Mutating a nanobody against an archaeal lipoate–protein ligase

The nanobody covered a patch of lipoate–protein ligase from an Altiarchaeales archaeon, where a strand bearing an aspartate and exposed phenylalanines led into an acidic helix. All structures and binding outcomes here came from computation, with nothing measured experimentally.

Target sequence: MEFQEVKMLSSNYKSSGGLIRIRADIQENKINDIMITGDFFIFPDSRIEEIENALEGKELNLDEIRNTIDEILKDSQSTLETEDFVNAIAGLQQEKLAE

Starting nanobody: DVQLVESGGGLVQAGGSLRLSCAASGFTFSDYNVYWGRQAPGKGREWVSGISVLGRFTAYASSVKGRFTISRDNAKNTLYLQMNNLKPEDTALYYCVKARRPGVYRSESREKYDYWGQGTQVTVSS

Residues are numbered sequentially along each chain, without an antibody numbering scheme. Every mutation was made in the nanobody, and each mutant was compared with the parent, the best design up to that point.

The first mutant had aspartate in place of Ala99, a CDR3 residue that grazed target Asp45. The predicted effect was neutral, and the parent stayed. Asp99 packed against Asp45, so the added contact may have offset the repulsion between like charges.

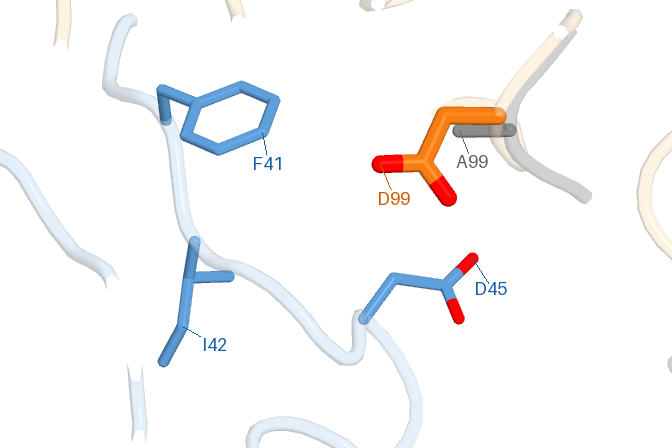
Aspartate (orange) in place of Ala99 (gray), with target Phe41, Ile42 and Asp45 in blue. Only one of the repeated predictions is pictured each time, with dashes for its possible hydrogen bonds; the discussion ignores those that don't recur across predictions.

In CDR1, serine went in place of Asn33, which hydrogen-bonded to the backbone of target Phe40 and packed against Phe41. The predicted effect was negligible, and Asn33 was retained. The mutant could not be placed reliably, leaving its contacts unknown.

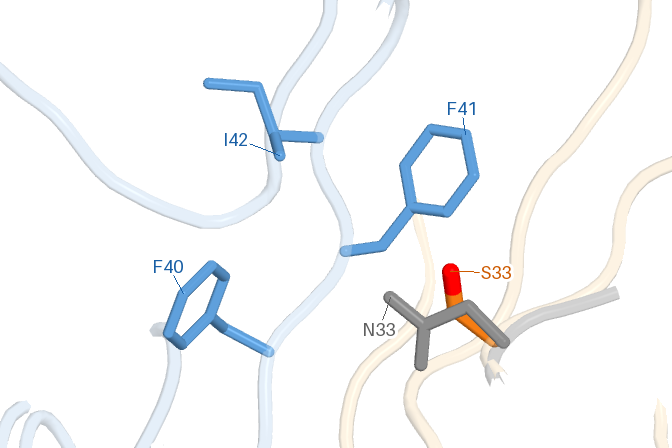
Serine in place of Asn33, near target Phe40, Phe41 and Ile42.

Leucine in place of Ser52 altered a CDR2 residue that hydrogen-bonded to target Asp39 and lay against Phe40. The predicted effect was negative. No dependable pose emerged, but leucine lacks the hydroxyl for that bond and may have crowded the site.

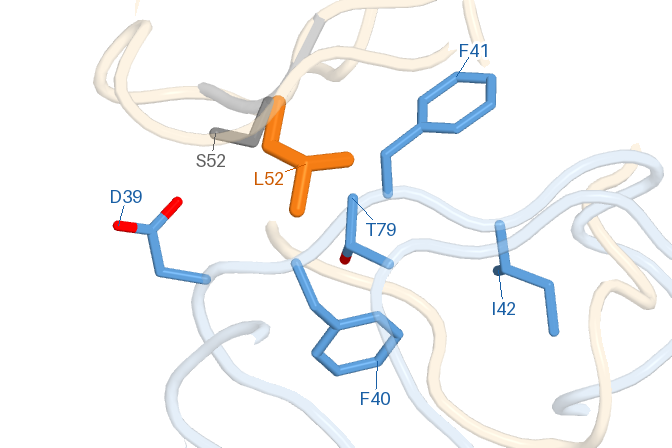
Leucine in place of Ser52, overlaid on the earlier pose near target Asp39, Phe40 and Phe41.

A double mutant in CDR2 carried phenylalanine in place of Gly50 and lysine in place of Leu54. The old residues brushed target Phe41 and Asp39, respectively. Together they had a negative predicted effect. The binding geometry was uncertain, and neither mutation could be blamed individually.

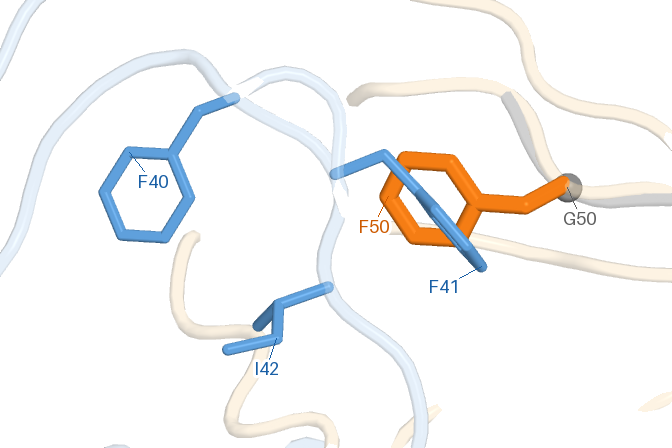
Phenylalanine in place of Gly50, overlaid on the earlier pose near target Phe40, Phe41 and Ile42.

Next came valine in place of Phe57, whose CDR2 ring rested on target Gly17, Gly18, Asp39 and Thr79. The effect on predicted binding was negative. No reliable pose was found, though a short, branched side chain probably could not cover the flat surface that glycines offer a ring.

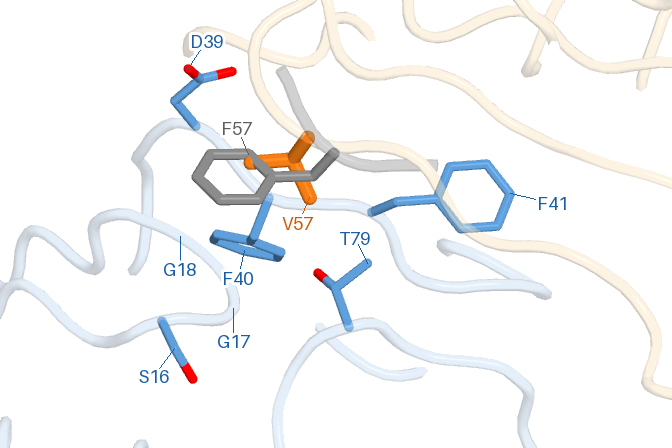
Valine in place of Phe57, near target Gly17, Gly18, Asp39 and Thr79.

Aspartate in place of Tyr105 changed a CDR3 residue that only skimmed target Thr37. The predicted effect was positive, and this mutant became the parent. Asp105 held no persistent contact, but nanobody Arg100 gained packing and a backbone hydrogen bond with target Asp45, and Pro102 settled against Phe40, while Arg101 left Ile48. The loop may have reseated, or benefited from a negative charge near target Arg21 and Arg23.

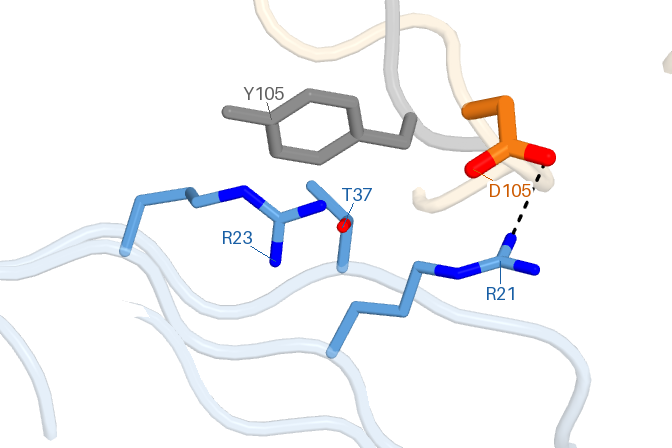
Aspartate in place of Tyr105, near target Arg21, Arg23 and Thr37.

Farther along CDR3, aspartate was put in place of Ser107, which had no lasting contact with the target. The predicted effect was neutral, so serine stayed. Asp107 was equally detached, which probably explained the indifference.

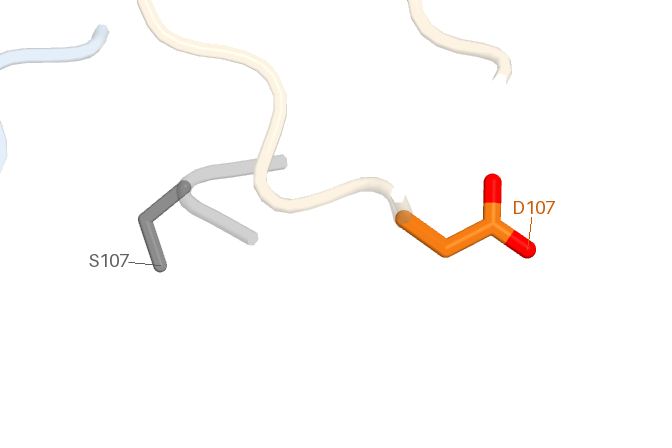
Aspartate in place of Ser107, with the old binder overlaid on the new pose and no target residue close enough to draw.

Another mutant combined tryptophan in place of Tyr35, in CDR1, with phenylalanine in place of Gly50. Tyr35 packed against target Phe41 and Phe43, while Gly50 lightly touched Phe41. The pair's predicted effect was negative. The pose was unresolved; two enlarged side chains may have overfilled the space around Phe41.

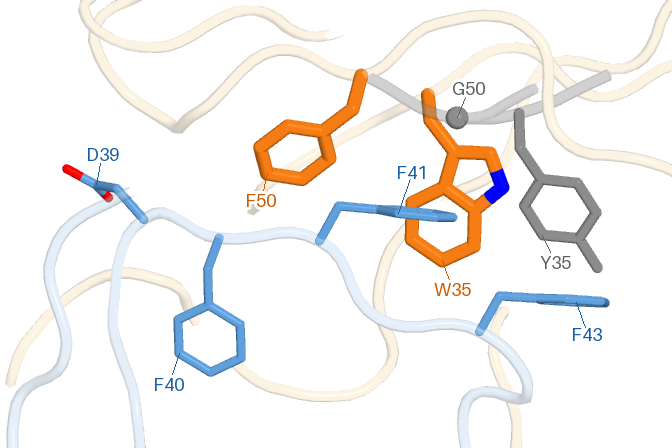
Tryptophan in place of Tyr35 and phenylalanine in place of Gly50, near target Phe41 and Phe43.

Glycine was then tried in place of Ser107, still without a stable target contact. Predicted binding was essentially unchanged, as was the parent. The Gly107 backbone hydrogen-bonded to target Glu49, perhaps too peripherally to matter.

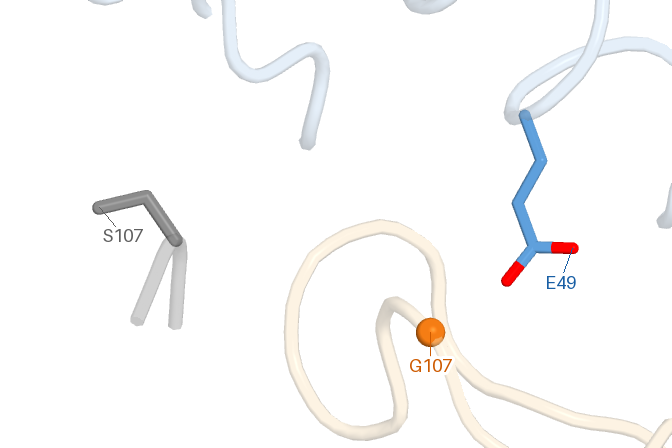
Glycine in place of Ser107, near target Glu49, with the old binder overlaid on the new pose.

Serine in place of Gly103 modified a CDR3 residue that, in this parent, only grazed target Thr37 and Gly38. A positive predicted effect made this the new parent. Ser103 formed a backbone-to-backbone hydrogen bond with Gly38, as Gly103 had in the starting design. Nanobody Arg101 gained hydrogen bonds with target Ile36 and Asp45, and Leu54 packed on Asp39, although Arg100 and Pro102 lost their recent packing. A small, uncharged residue less flexible than glycine may have steadied the loop against the strand.

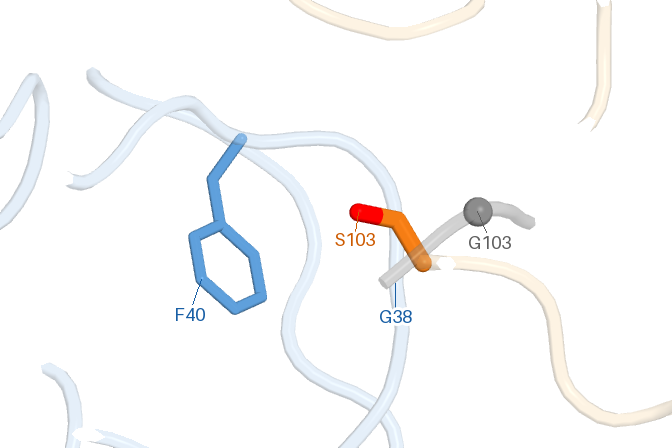
Serine in place of Gly103, near target Gly38 and Phe40.

Leucine in place of Ser52 was next paired with aspartate in place of Leu54. Both old residues packed against target Asp39, and Ser52 also hydrogen-bonded to it and touched Phe40. The predicted effect was strongly negative. No trustworthy pose resulted. Leu52 had already been unfavorable alone, and a carboxylate beside Asp39 plausibly added repulsion.

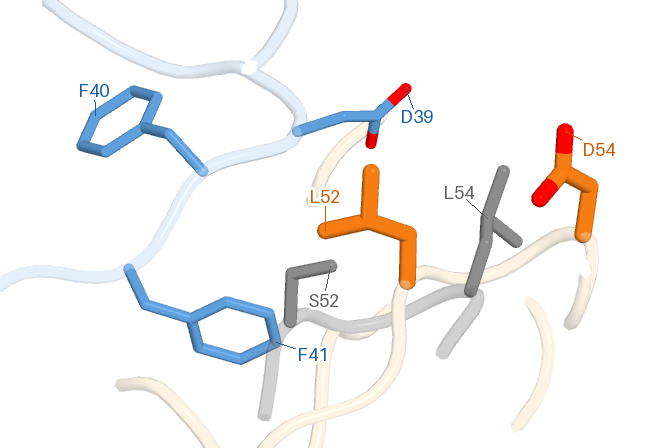
Leucine in place of Ser52 and aspartate in place of Leu54, near target Asp39, Phe40 and Phe41.

Tyrosine in place of Phe57 came together with aspartate in place of Ser103. Phe57 covered target Gly17, Gly18, Asp39 and Thr79, and Ser103 paired with the Gly38 backbone. This combination had a negative predicted effect. Tyr57 kept the ring's contacts, but Asp103 merely brushed Thr37 and Gly38, Arg101 lost its hydrogen bonds to Ile36 and Asp45, and Leu54 left Asp39. The acidic surface may have repelled the added carboxylate.

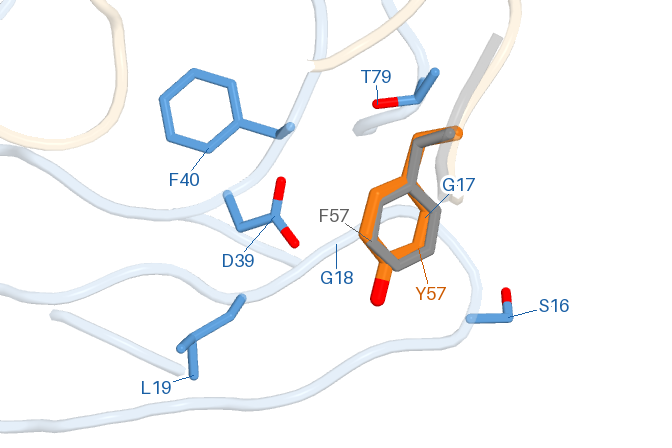
Tyrosine in place of Phe57, near target Gly17, Gly18, Asp39 and Thr79.

Tyrosine in place of Phe57 was also tested alone, on the same glycine-lined patch. The predicted effect was neutral, and Phe57 remained. The contacts were preserved, suggesting that either ring served and that Asp103 had caused the preceding loss.

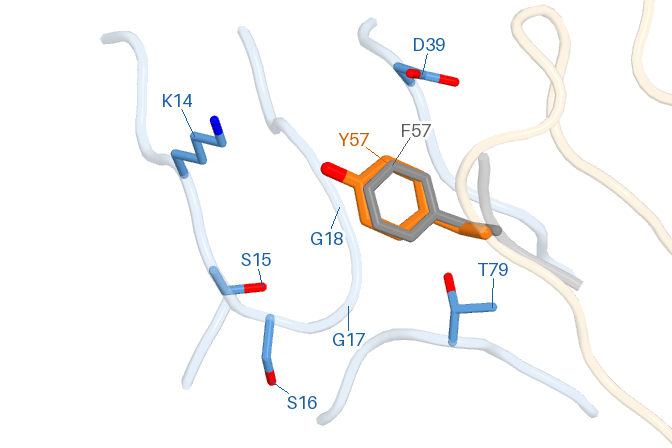
Tyrosine alone in place of Phe57, near target Ser16, Gly17, Gly18, Asp39 and Thr79.

Arginine went in place of both Tyr35, which lay against target Phe41 and Phe43, and Phe57, which covered the Gly17 and Gly18 patch. The predicted effect was large and negative. The complex could not be modelled with confidence. Losing the ring at 57 may have contributed, as with valine, but this mutant could not separate the two mutations.

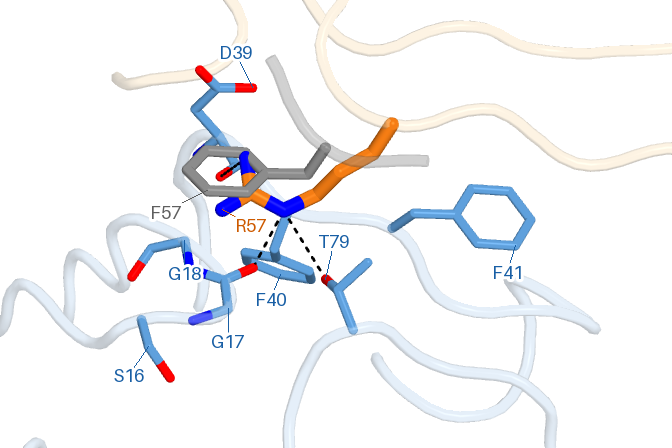
Arginine in place of Phe57, near target Gly17, Gly18, Asp39 and Thr79.

Serine was introduced in place of Leu54, which packed against target Asp39. The predicted effect was strongly positive, and the mutant took over as parent. Ser54 hydrogen-bonded to Asp39 through both backbone and side chain, although nanobody Arg101 lost its backbone bond to Asp45. A small hydrogen-bond donor probably suited the carboxylate much better than a hydrocarbon did.

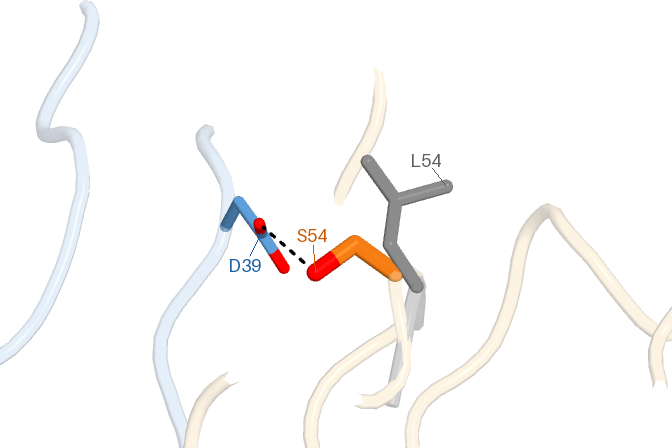
Serine in place of Leu54, beside target Asp39.

Aspartate in place of Ala99 returned, with arginine in place of Ser103. Ala99 grazed target Asp45, and Ser103 bonded to the Gly38 backbone. With a positive predicted effect, both mutations were carried forward. Arg103 kept the Gly38 bond, added one to the Ile36 backbone, and packed on Phe40 and Ile48, which Arg101 released. Asp99 again pressed against the like-charged Asp45, and Arg100 gained a backbone bond to that target residue. Since Asp99 had been neutral in an earlier parent, arginine's reach and charge seemed the likelier cause, though it was never tested alone.

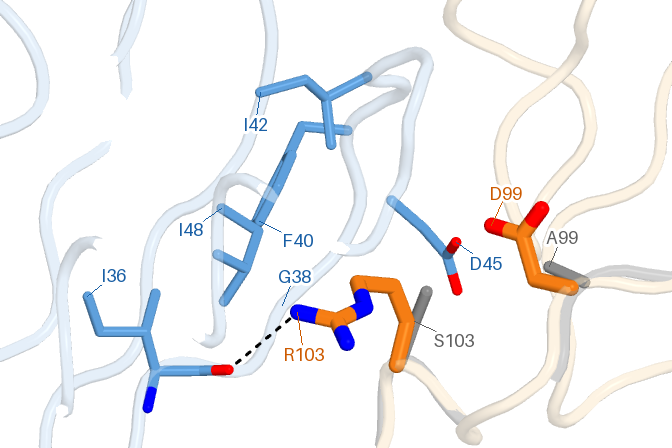
Arginine in place of Ser103 and aspartate in place of Ala99, near target Ile36, Gly38, Phe40, Asp45 and Ile48.

Aspartate in place of Tyr35 removed the ring lying against target Phe41 and Phe43. Here the predicted effect was negative. Asp35 reached only Phe41, and Arg103 lost its contacts with Ile36, Phe40 and Ile48, despite new packing by Phe57 on Phe40 and Ala59 on Phe41. A short, charged side chain probably covered the aromatic pair poorly.

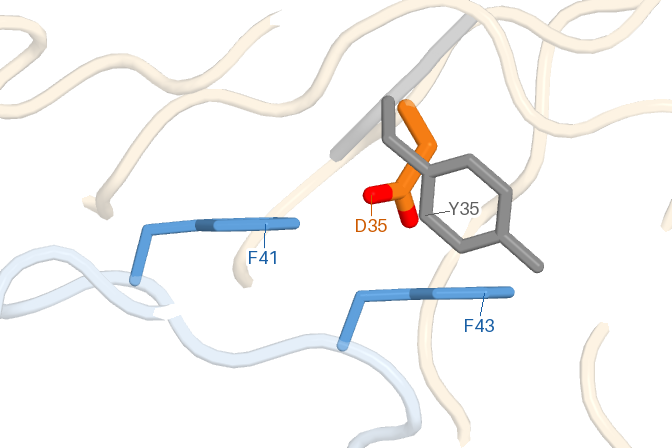
Aspartate in place of Tyr35, near target Phe41 and Phe43.

Arginine alone went in place of Tyr35, opposite the same phenylalanines. The predicted effect was neutral, and tyrosine was kept. Arg35 packed on both rings, and nanobody Ala59 gained contact with Phe41. Its length and flat guanidinium group probably stood in for tyrosine, pointing to Arg57 as the main liability in the earlier double arginine mutant.

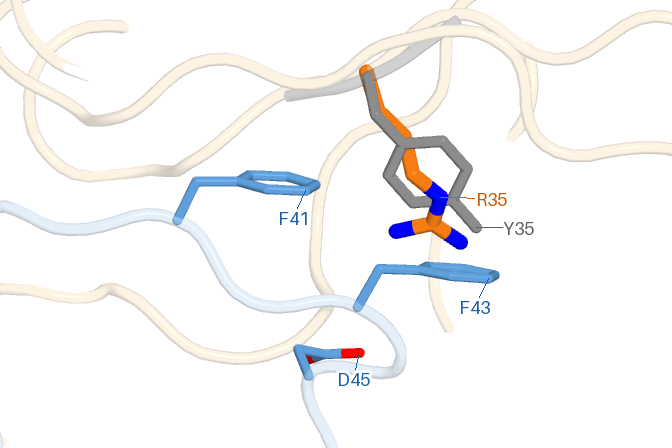
Arginine in place of Tyr35, near target Phe41, Phe43 and Asp45.

The best design therefore carried Ser54, Asp99, Arg103 and Asp105. Its predicted binding was far better than the starting nanobody's, and its modelled interface was confident, with Asp105 now forming a salt bridge to target Arg23.

Final nanobody: DVQLVESGGGLVQAGGSLRLSCAASGFTFSDYNVYWGRQAPGKGREWVSGISVSGRFTAYASSVKGRFTISRDNAKNTLYLQMNNLKPEDTALYYCVKDRRPRVDRSESREKYDYWGQGTQVTVSS

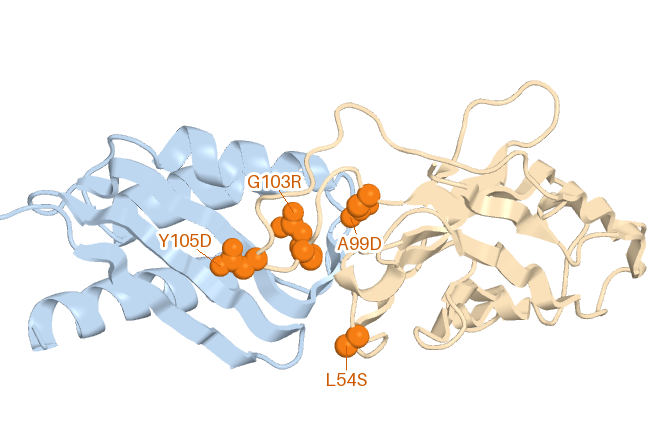
The final complex, with the target pale blue, the nanobody pale orange and the side chains that differ from the start as orange spheres.

Against this target, the predictions favored small hydroxyl side chains at nanobody positions 52 and 54 to hydrogen-bond with target Asp39, and phenylalanine or tyrosine at 57 over target Gly17 and Gly18. Target Phe41 and Phe43 were best covered by a long side chain with a flat end at 35, either tyrosine or arginine, alongside framework Trp47. In CDR3, they favored backbone pairing between position 103 and target Gly38, with arginine there in the best design, and aspartate at 105 near target Arg23. Nanobody Arg100 and Arg101, never mutated, met the acidic helix through salt bridges to Glu49 and Glu52. Positions 33, 99 and 107 tolerated the substitutions tried. The predictions disfavored leucine at 52, loss of the ring at 57, aspartate at 35 or 103, and both combinations that put phenylalanine at 50.